# Side-chain changes in a nanobody directed at a Nocardioides response regulator

The target was a response regulator from Nocardioides: MVNTLVVDDDVDVLEFVAALLGRAGHEVTTSVNGLEAFDLLLAEDFDLCVLDHELPGLTGLEIAGAFRESGKTTRFVLVSGLTRLKLEGAEPIHEFVRKPFDPDQFLKIVKELLAT

The starting nanobody, numbered sequentially rather than by an antibody scheme, was: QVQLQESGGGLVQAGGSLRLSCAASGNISDVDFMGWYRQAPGKEREFVAGIVRGDYILYADSVKGRFTISRDNAKNTVYLQMNSLKPEDTAVYYCAVVKRGERGRRRAYFYWGQGTQVTVSS

In silico complex, binder last:
């Protein structure tokens, strides 16, 4: 069972990604803002966190960066409508996926990431 | 097994400053997070600022540029310098420490101080 957090302030994207990963066998928790997501990541161990780039409260990069040296094994995937981001402290982000994305390709990326 | 003591709250005029302190004692090894939350009347407790393991500092958007968190490791104390205070900053401010859960448990444990009142008058 893969325990997954999906964070996106766009409810349509959030529901789409949550359904996609749920069908793939993930146990999915959702959040619409960075503050709630930060609290969830502090409180629980997730195997995967799928983050929007721009979130109310805290940005996706700030959240991923906070856990870089925490000893947690959570993998972070950033999802963004922007072309290739220039990431300061990019080590916390394990994969980047541009919106809009192909669902099959997204699932392949996630599966390969979690196999490492 | 962690005790937290906040100090530094009080009444201040809008535009003013306060400095909060939180001293930690007890079993403070393996701390993943130390920082500040606040709770205004009738609202849920919300994150303000914190230091995550590895010296990563975070601020909620509502306080960026106005609040500064710092730490004195020798005293196991974190500070919150609050400048340019606004009436909406009025709340009880709680120090929090998060430790990783014991082996076999997935949840971390939050330790909370008793809180210190900050009141900002217009």

All structures and binding outcomes described here were predictions, and none was tested by experiment.

## CDR3 and the surface around target F38

The first step introduced R107D into CDR3 of the binder, where the arginine only grazed target A43 and E44. The prediction was essentially unchanged, and the starting design remained the parent, the best design so far. D107 held no steady contact. Binder R100 gained a salt bridge with target D45 and a hydrogen bond to the L42 backbone, perhaps offsetting the loss of a backbone hydrogen bond between binder A108 and target A43.

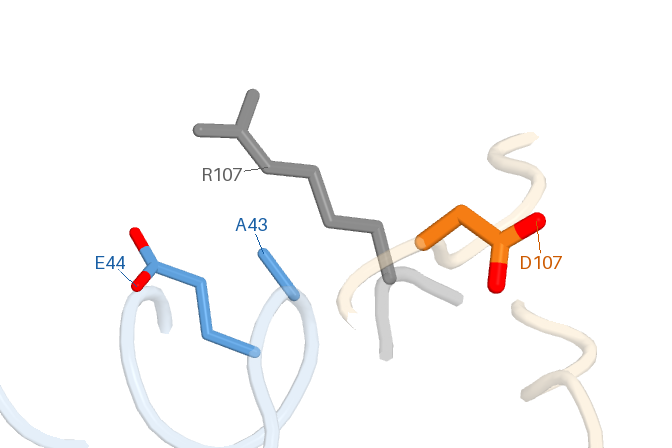
R107D beside target A43 and E44, with the old side chain in gray, the new one in orange and target residues in blue. These views use one predicted model apiece and draw its polar contacts as dashes; the description keeps to bonds found in a majority of the models.

Step 2 made the mutation F33I in CDR1, whose phenylalanine rested against the target's helical residues F38 and L42. The variant came out far behind in the prediction. It could not be placed reliably on the target, which suggested that a branched aliphatic side chain was a poor substitute for the broad ring.

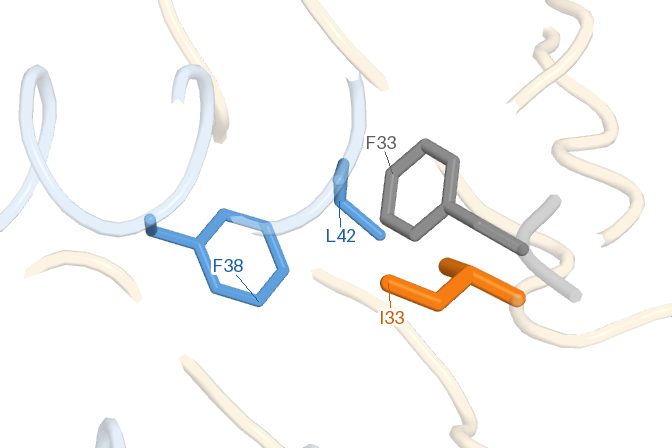
F33I with target F38 and L42.

In step 3, L58R replaced a CDR2 leucine that lay against target F38, E62, A66 and the target's own L58. This was predicted to be very harmful. No dependable binding arrangement emerged, probably because a long, charged side chain was difficult to accommodate on this largely nonpolar patch, despite the nearby glutamate.

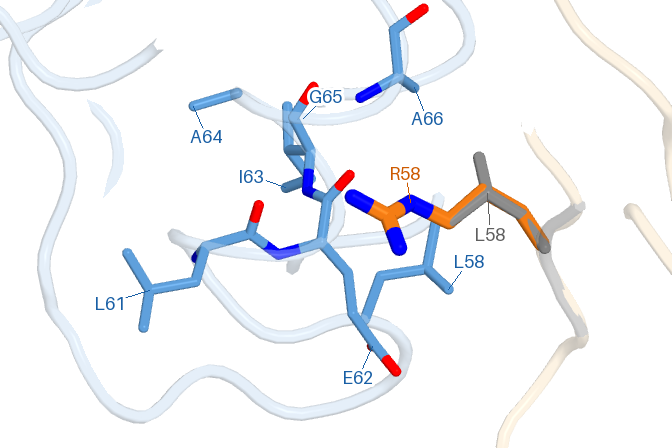
The L58R variant laid onto the parent's pose, near target L58, E62 and A66.

Step 4 changed the same leucine by L58I. The variant was predicted to bind more tightly and became the parent. I58 touched target F38 and L58 but no longer E62 or A66, so the contacts alone did not explain the gain. Isoleucine may have offered a better shape while preserving the nonpolar character of the position.

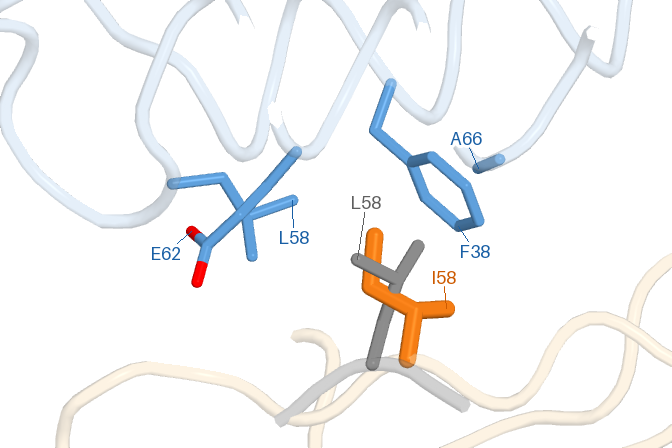
L58I among target F38, L58, E62 and A66.

A108S, in step 5, altered a CDR3 alanine that sat against target A43 and shared a backbone hydrogen bond with it. The mutation was predicted to be harmless but brought no advantage, and it was not retained. Serine preserved both contacts and added a hydrogen bond to the backbone of target L42, while binder R106 settled against target D45. The new bond may only have repaid the cost of removing the hydroxyl from water.

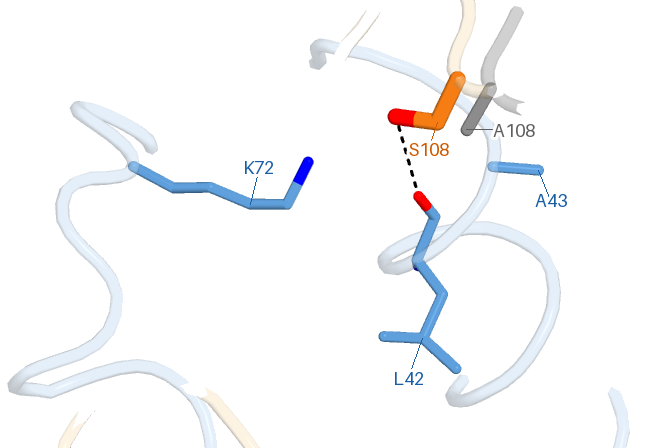
A108S near target L42, A43 and K72.

Step 6 combined R106Y and R107E in CDR3. In the parent, R106 lightly touched target N3, A43, E44 and D45, and R107 now formed a salt bridge with E44. Predicted binding was much weaker, and the model found no convincing complex. Removing positive charge and placing a glutamate beside an acidic loop plausibly caused repulsion, although the share of each mutation was unknown.

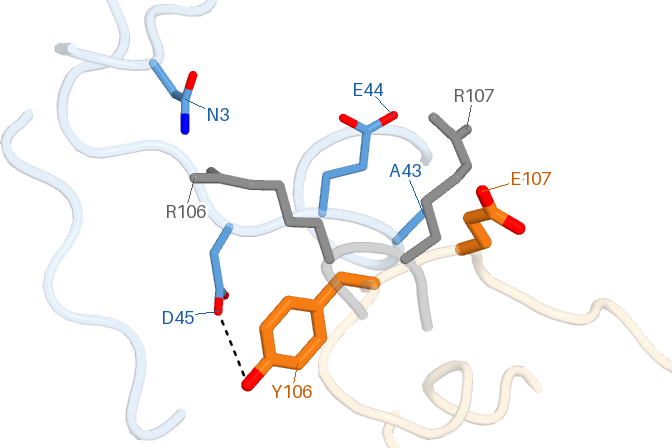
R106Y and R107E with target N3, A43, E44 and D45.

## CDR2, CDR3 and the target helices

Step 7 paired G54H with I58P in CDR2. The glycine made only fleeting contact with target E69, whereas the isoleucine leaned on target F38 and L58. The pair fell far behind the parent in the prediction, with no reliable placement. Proline could have distorted the backbone, and histidine could have strained a turn suited to glycine, but these effects were not separable.

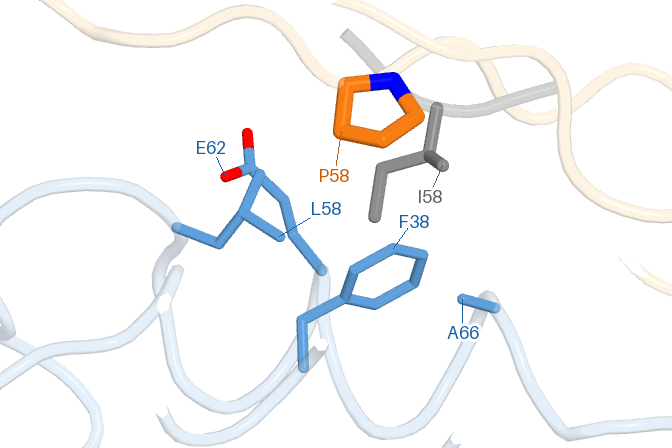
I58P with target F38, L58, E62 and A66.

In step 8, R53K exchanged the CDR2 arginine that lay against target S70. It came out ahead in the prediction and was carried forward. Lysine kept the S70 contact, while binder F47 reached target L58 and binder I58 reached target E62. Since the charge was unchanged, the slimmer side chain may have let the surrounding surface seat more closely.

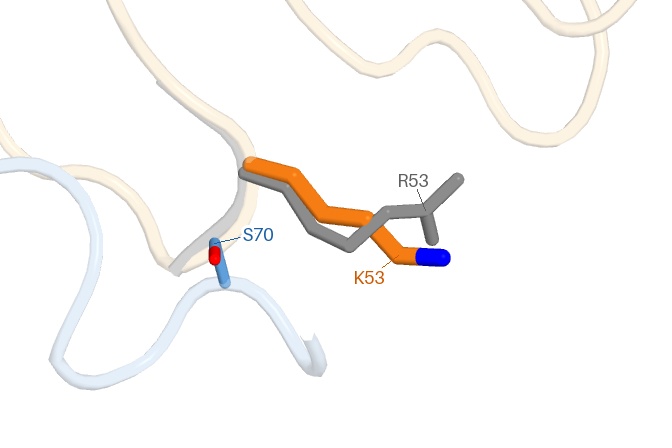
R53K beside target S70.

Step 9 introduced V98I at a CDR3 valine in contact with target L42. The variant was predicted to bind more weakly and was set aside. I98 still met L42, but binder F110 lost that contact, binder F47 left target L58, and binder D61 lost its backbone hydrogen bond with target G57. The extra bulk may have propped the surfaces apart.

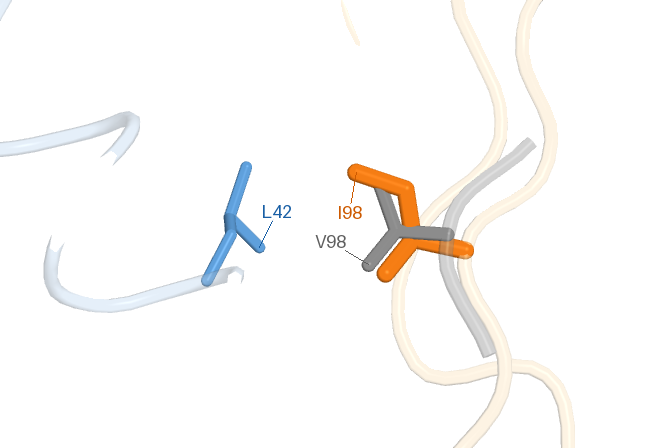
V98I beside target L42.

G54S and R107I were made together in step 10, replacing the glycine that skimmed target E69 and the arginine paired with target E44. The prediction marked the combination as very harmful. No trustworthy complex was obtained; isoleucine could not form the salt bridge and serine may have restricted the CDR2 backbone, so either might have contributed.

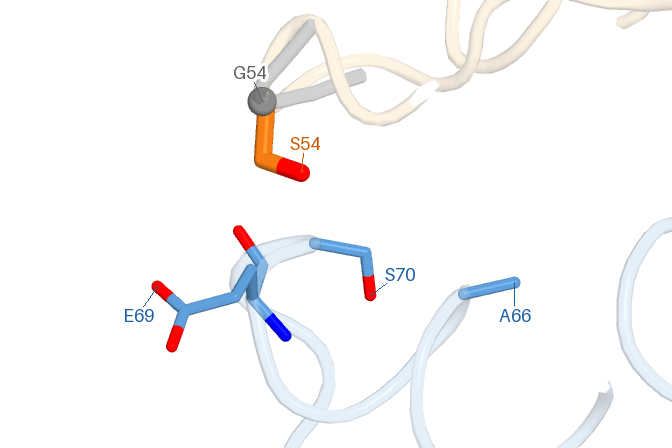
G54S near target A66, E69 and S70.

Step 11 joined V52M in CDR2 to R106H in CDR3. V52 nestled against target F38, A66 and F67, and R106 shared a backbone hydrogen bond with target D45. The variant finished level with the parent in the prediction and did not replace it. Methionine kept the valine's contacts and extended to target L42, whereas histidine scarcely reached D45. A packing gain may have balanced a polar loss, or both changes may have mattered little.

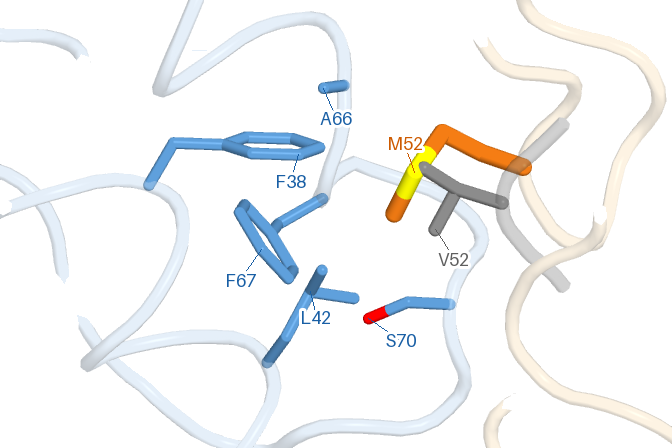
V52M among target F38, L42, A66, F67 and S70.

Step 12 combined Y56S, at a CDR2 tyrosine lying over target G65 and A66, with G104N, at a CDR3 glycine without a persistent target contact. Together they were predicted to be helpful, and both entered the parent. S56 retained only the A66 contact, and N104 still had no steady partner. Elsewhere, binder I58 gained contact with target A66, and binder R106 formed a salt bridge with target D47. The smaller residue may have eased the approach of CDR2, or asparagine may have reshaped CDR3; neither could be credited alone.

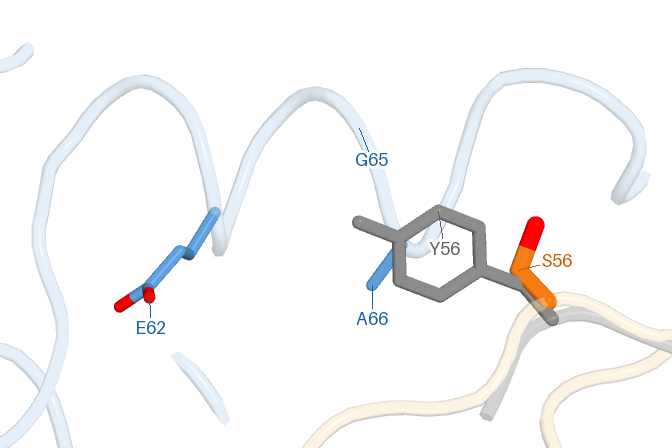
Y56S with target E62, G65 and A66.

In step 13, S56I and R107P replaced the serine touching target A66 and the arginine bridged to target E44. This variant came out behind in the prediction. I56 spread across target A66, R68 and E69, but P107 merely brushed A43. Although binder F110 gained target A43, binder V52 lost target F67, V98 lost target L42, and R106 lost its backbone bond with target D45. Proline may have disturbed the CDR3 backbone, though its effect was not isolated.

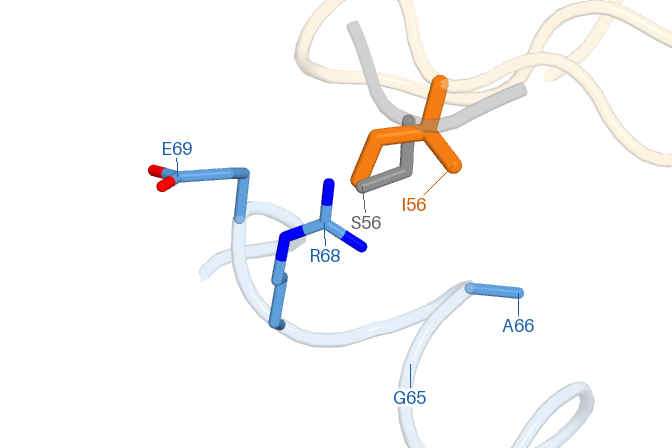
S56I with target G65, A66, R68 and E69.

## The helix bearing target L42 and A43

Step 14 applied F33I to the current parent, in which the phenylalanine still covered target F38 and L42. Predicted binding was again far weaker, and no reliable complex formed. The intervening mutations had apparently not reduced the dependence on this ring.

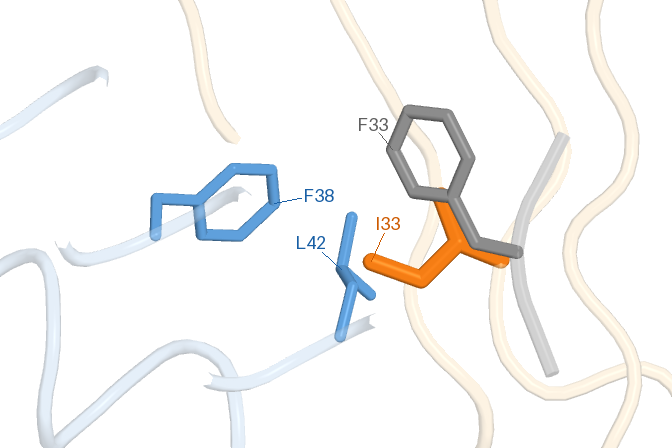
F33I next to target F38 and L42.

Step 15 made A108D, at the CDR3 alanine that touched target A43 and bonded to its backbone. A large predicted loss followed. Aspartate had no stable contact, binder F47 parted from target L58, and binder R100 lost both its salt bridge with target D45 and its proximity to the like-charged K72. Because serine had been tolerated here, the likely difficulty was a larger, negatively charged group near target E44 and D45.

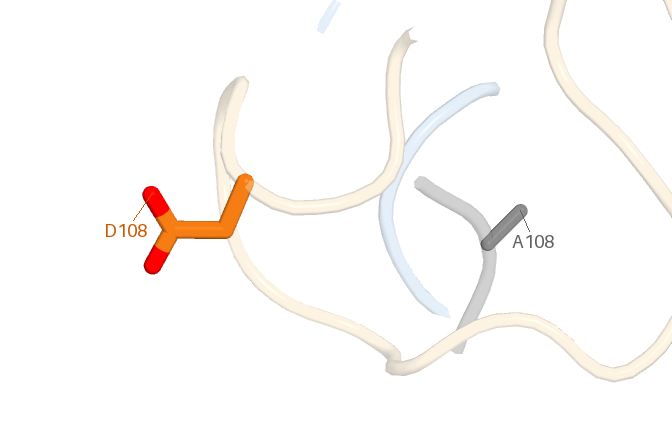
A108D, with the parent laid onto the new pose and no target residue close enough to be drawn.

With F33A, step 16 shortened the side chain facing target F38 and L42 to a methyl group. The variant trailed far behind in the prediction and could not be positioned with confidence. As with isoleucine, the result suggested that this hydrophobic patch needed the size or flat face of phenylalanine.

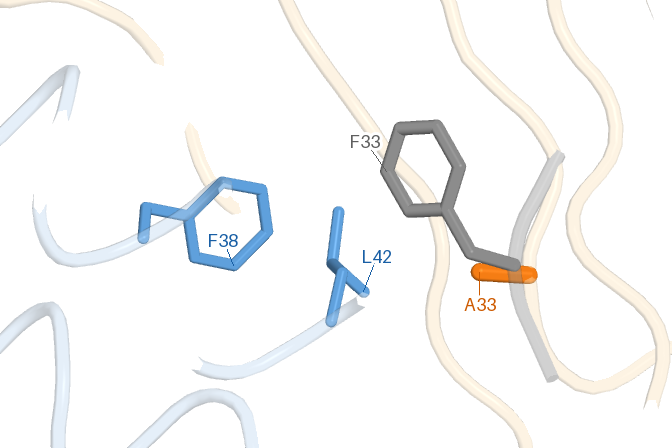
The F33A variant laid onto the parent's pose, with target F38 and L42.

## CDR2 and the target loop around E69

Step 17 combined K53E and I58V. The lysine by then only grazed target E69 and S70, while the isoleucine contacted target F38, L58 and A66. The pair was predicted to be neutral, so the parent stayed. V58 kept the same partners, and E53 rested on target S70 and hydrogen-bonded to the G71 backbone, while binder R107 lost its salt bridge with target E44. In this combination, valine seemed an adequate filler and a positive charge at position 53 dispensable.

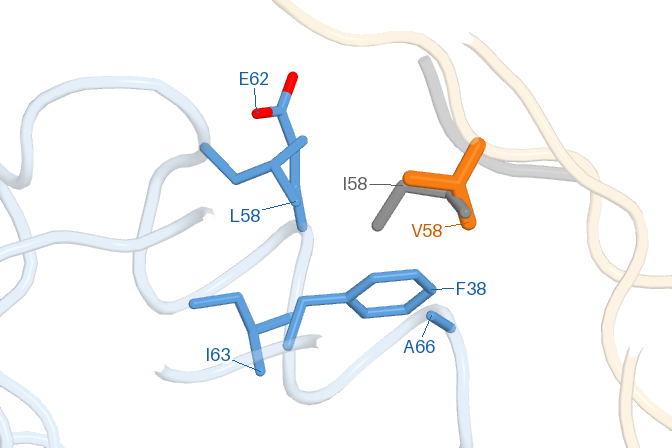
I58V among target F38, L58, E62, I63 and A66.

In step 18, G54N alone replaced the glycine at the edge of target E69. The mutation was predicted to be strongly harmful. Asparagine formed hydrogen bonds to the backbone of target G65, A66 and R68, but binder F47, V52 and S56 lost their contacts with target L58, F67 and A66, respectively. Accommodating a side chain here probably shifted the binder, at a cost in packing that the new bonds did not repay.

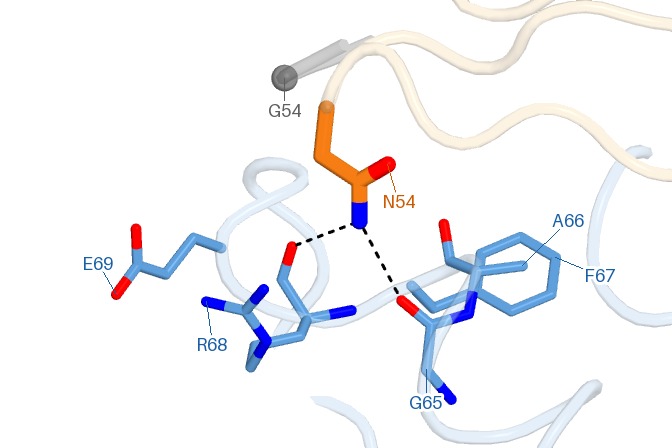
G54N beside target G65, A66, F67, R68 and E69.

Step 19 coupled G54L, at the same glycine, with F110W, at a CDR3 phenylalanine lying against target D39 and L42. The prediction put this variant far behind the parent. L54 found no lasting contact, and W110 kept only L42. Binder F47 lost target L58, binder V98 lost target L42, and binder R100 traded its salt bridge with target D45 for a hydrogen bond to the L42 backbone. Added bulk at either position may have unseated the interface, so the effect of tryptophan itself remained uncertain.

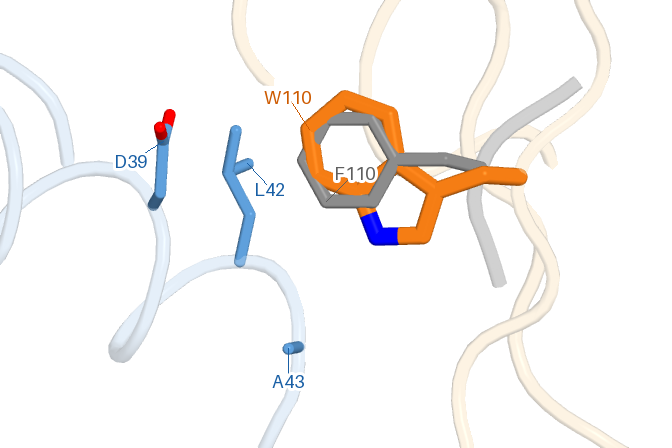
F110W with target D39, L42 and A43.

## The interface as a whole

The best design was the parent established in step 12, carrying R53K, Y56S, L58I and G104N. It came out far ahead of the start in the prediction, with a confidently modelled interface.

Its sequence was: QVQLQESGGGLVQAGGSLRLSCAASGNISDVDFMGWYRQAPGKEREFVAGIVKGDSIIYADSVKGRFTISRDNAKNTVYLQMNSLKPEDTAVYYCAVVKRGERNRRRAYFYWGQGTQVTVSS

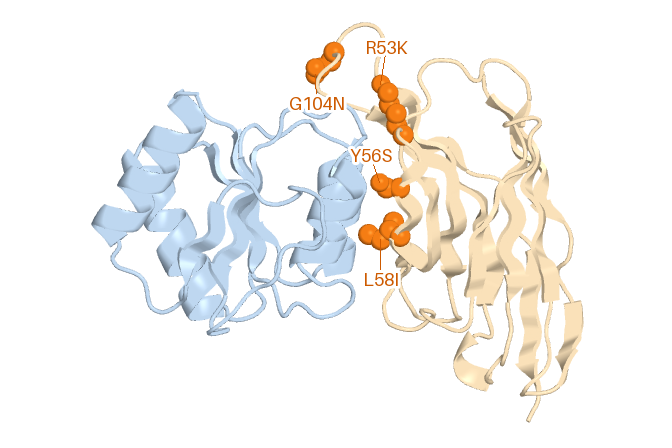
The final complex, with the target in pale blue, the binder in pale orange and the side chains that differ from the start as orange spheres.

The predictions favored a binder that covered the nonpolar surface formed by target L35, F38, L42, L58, A66 and F67. Binder F33, F47, V52, I58, V98 and F110 provided this cover. The clearest preferences were for phenylalanine at 33, a branched nonpolar residue such as isoleucine at 58, and valine over isoleucine at 98. Lysine was preferred to arginine at 53, whereas serine at 56 was supported only together with N104. Framework residues Y37, D61 and K64 made polar contacts with target D39, G57 and E62, respectively, but were never varied.

Along the target's acidic loop, the favored design presented a basic CDR3, with R100, R106 and R107 paired to target D45, D47 and E44, although the E44 bridge did not appear essential. A small, uncharged residue at binder position 108 preserved the backbone bond to target A43. The predictions argued against removing the ring at 33, placing arginine at 58 or aspartate at 108, and replacing glycine at 54; the case against proline at 58 or 107 rested on paired mutations only. Overall, they favored preserving the fit of the nonpolar core over adding hydrogen bonds at its edge.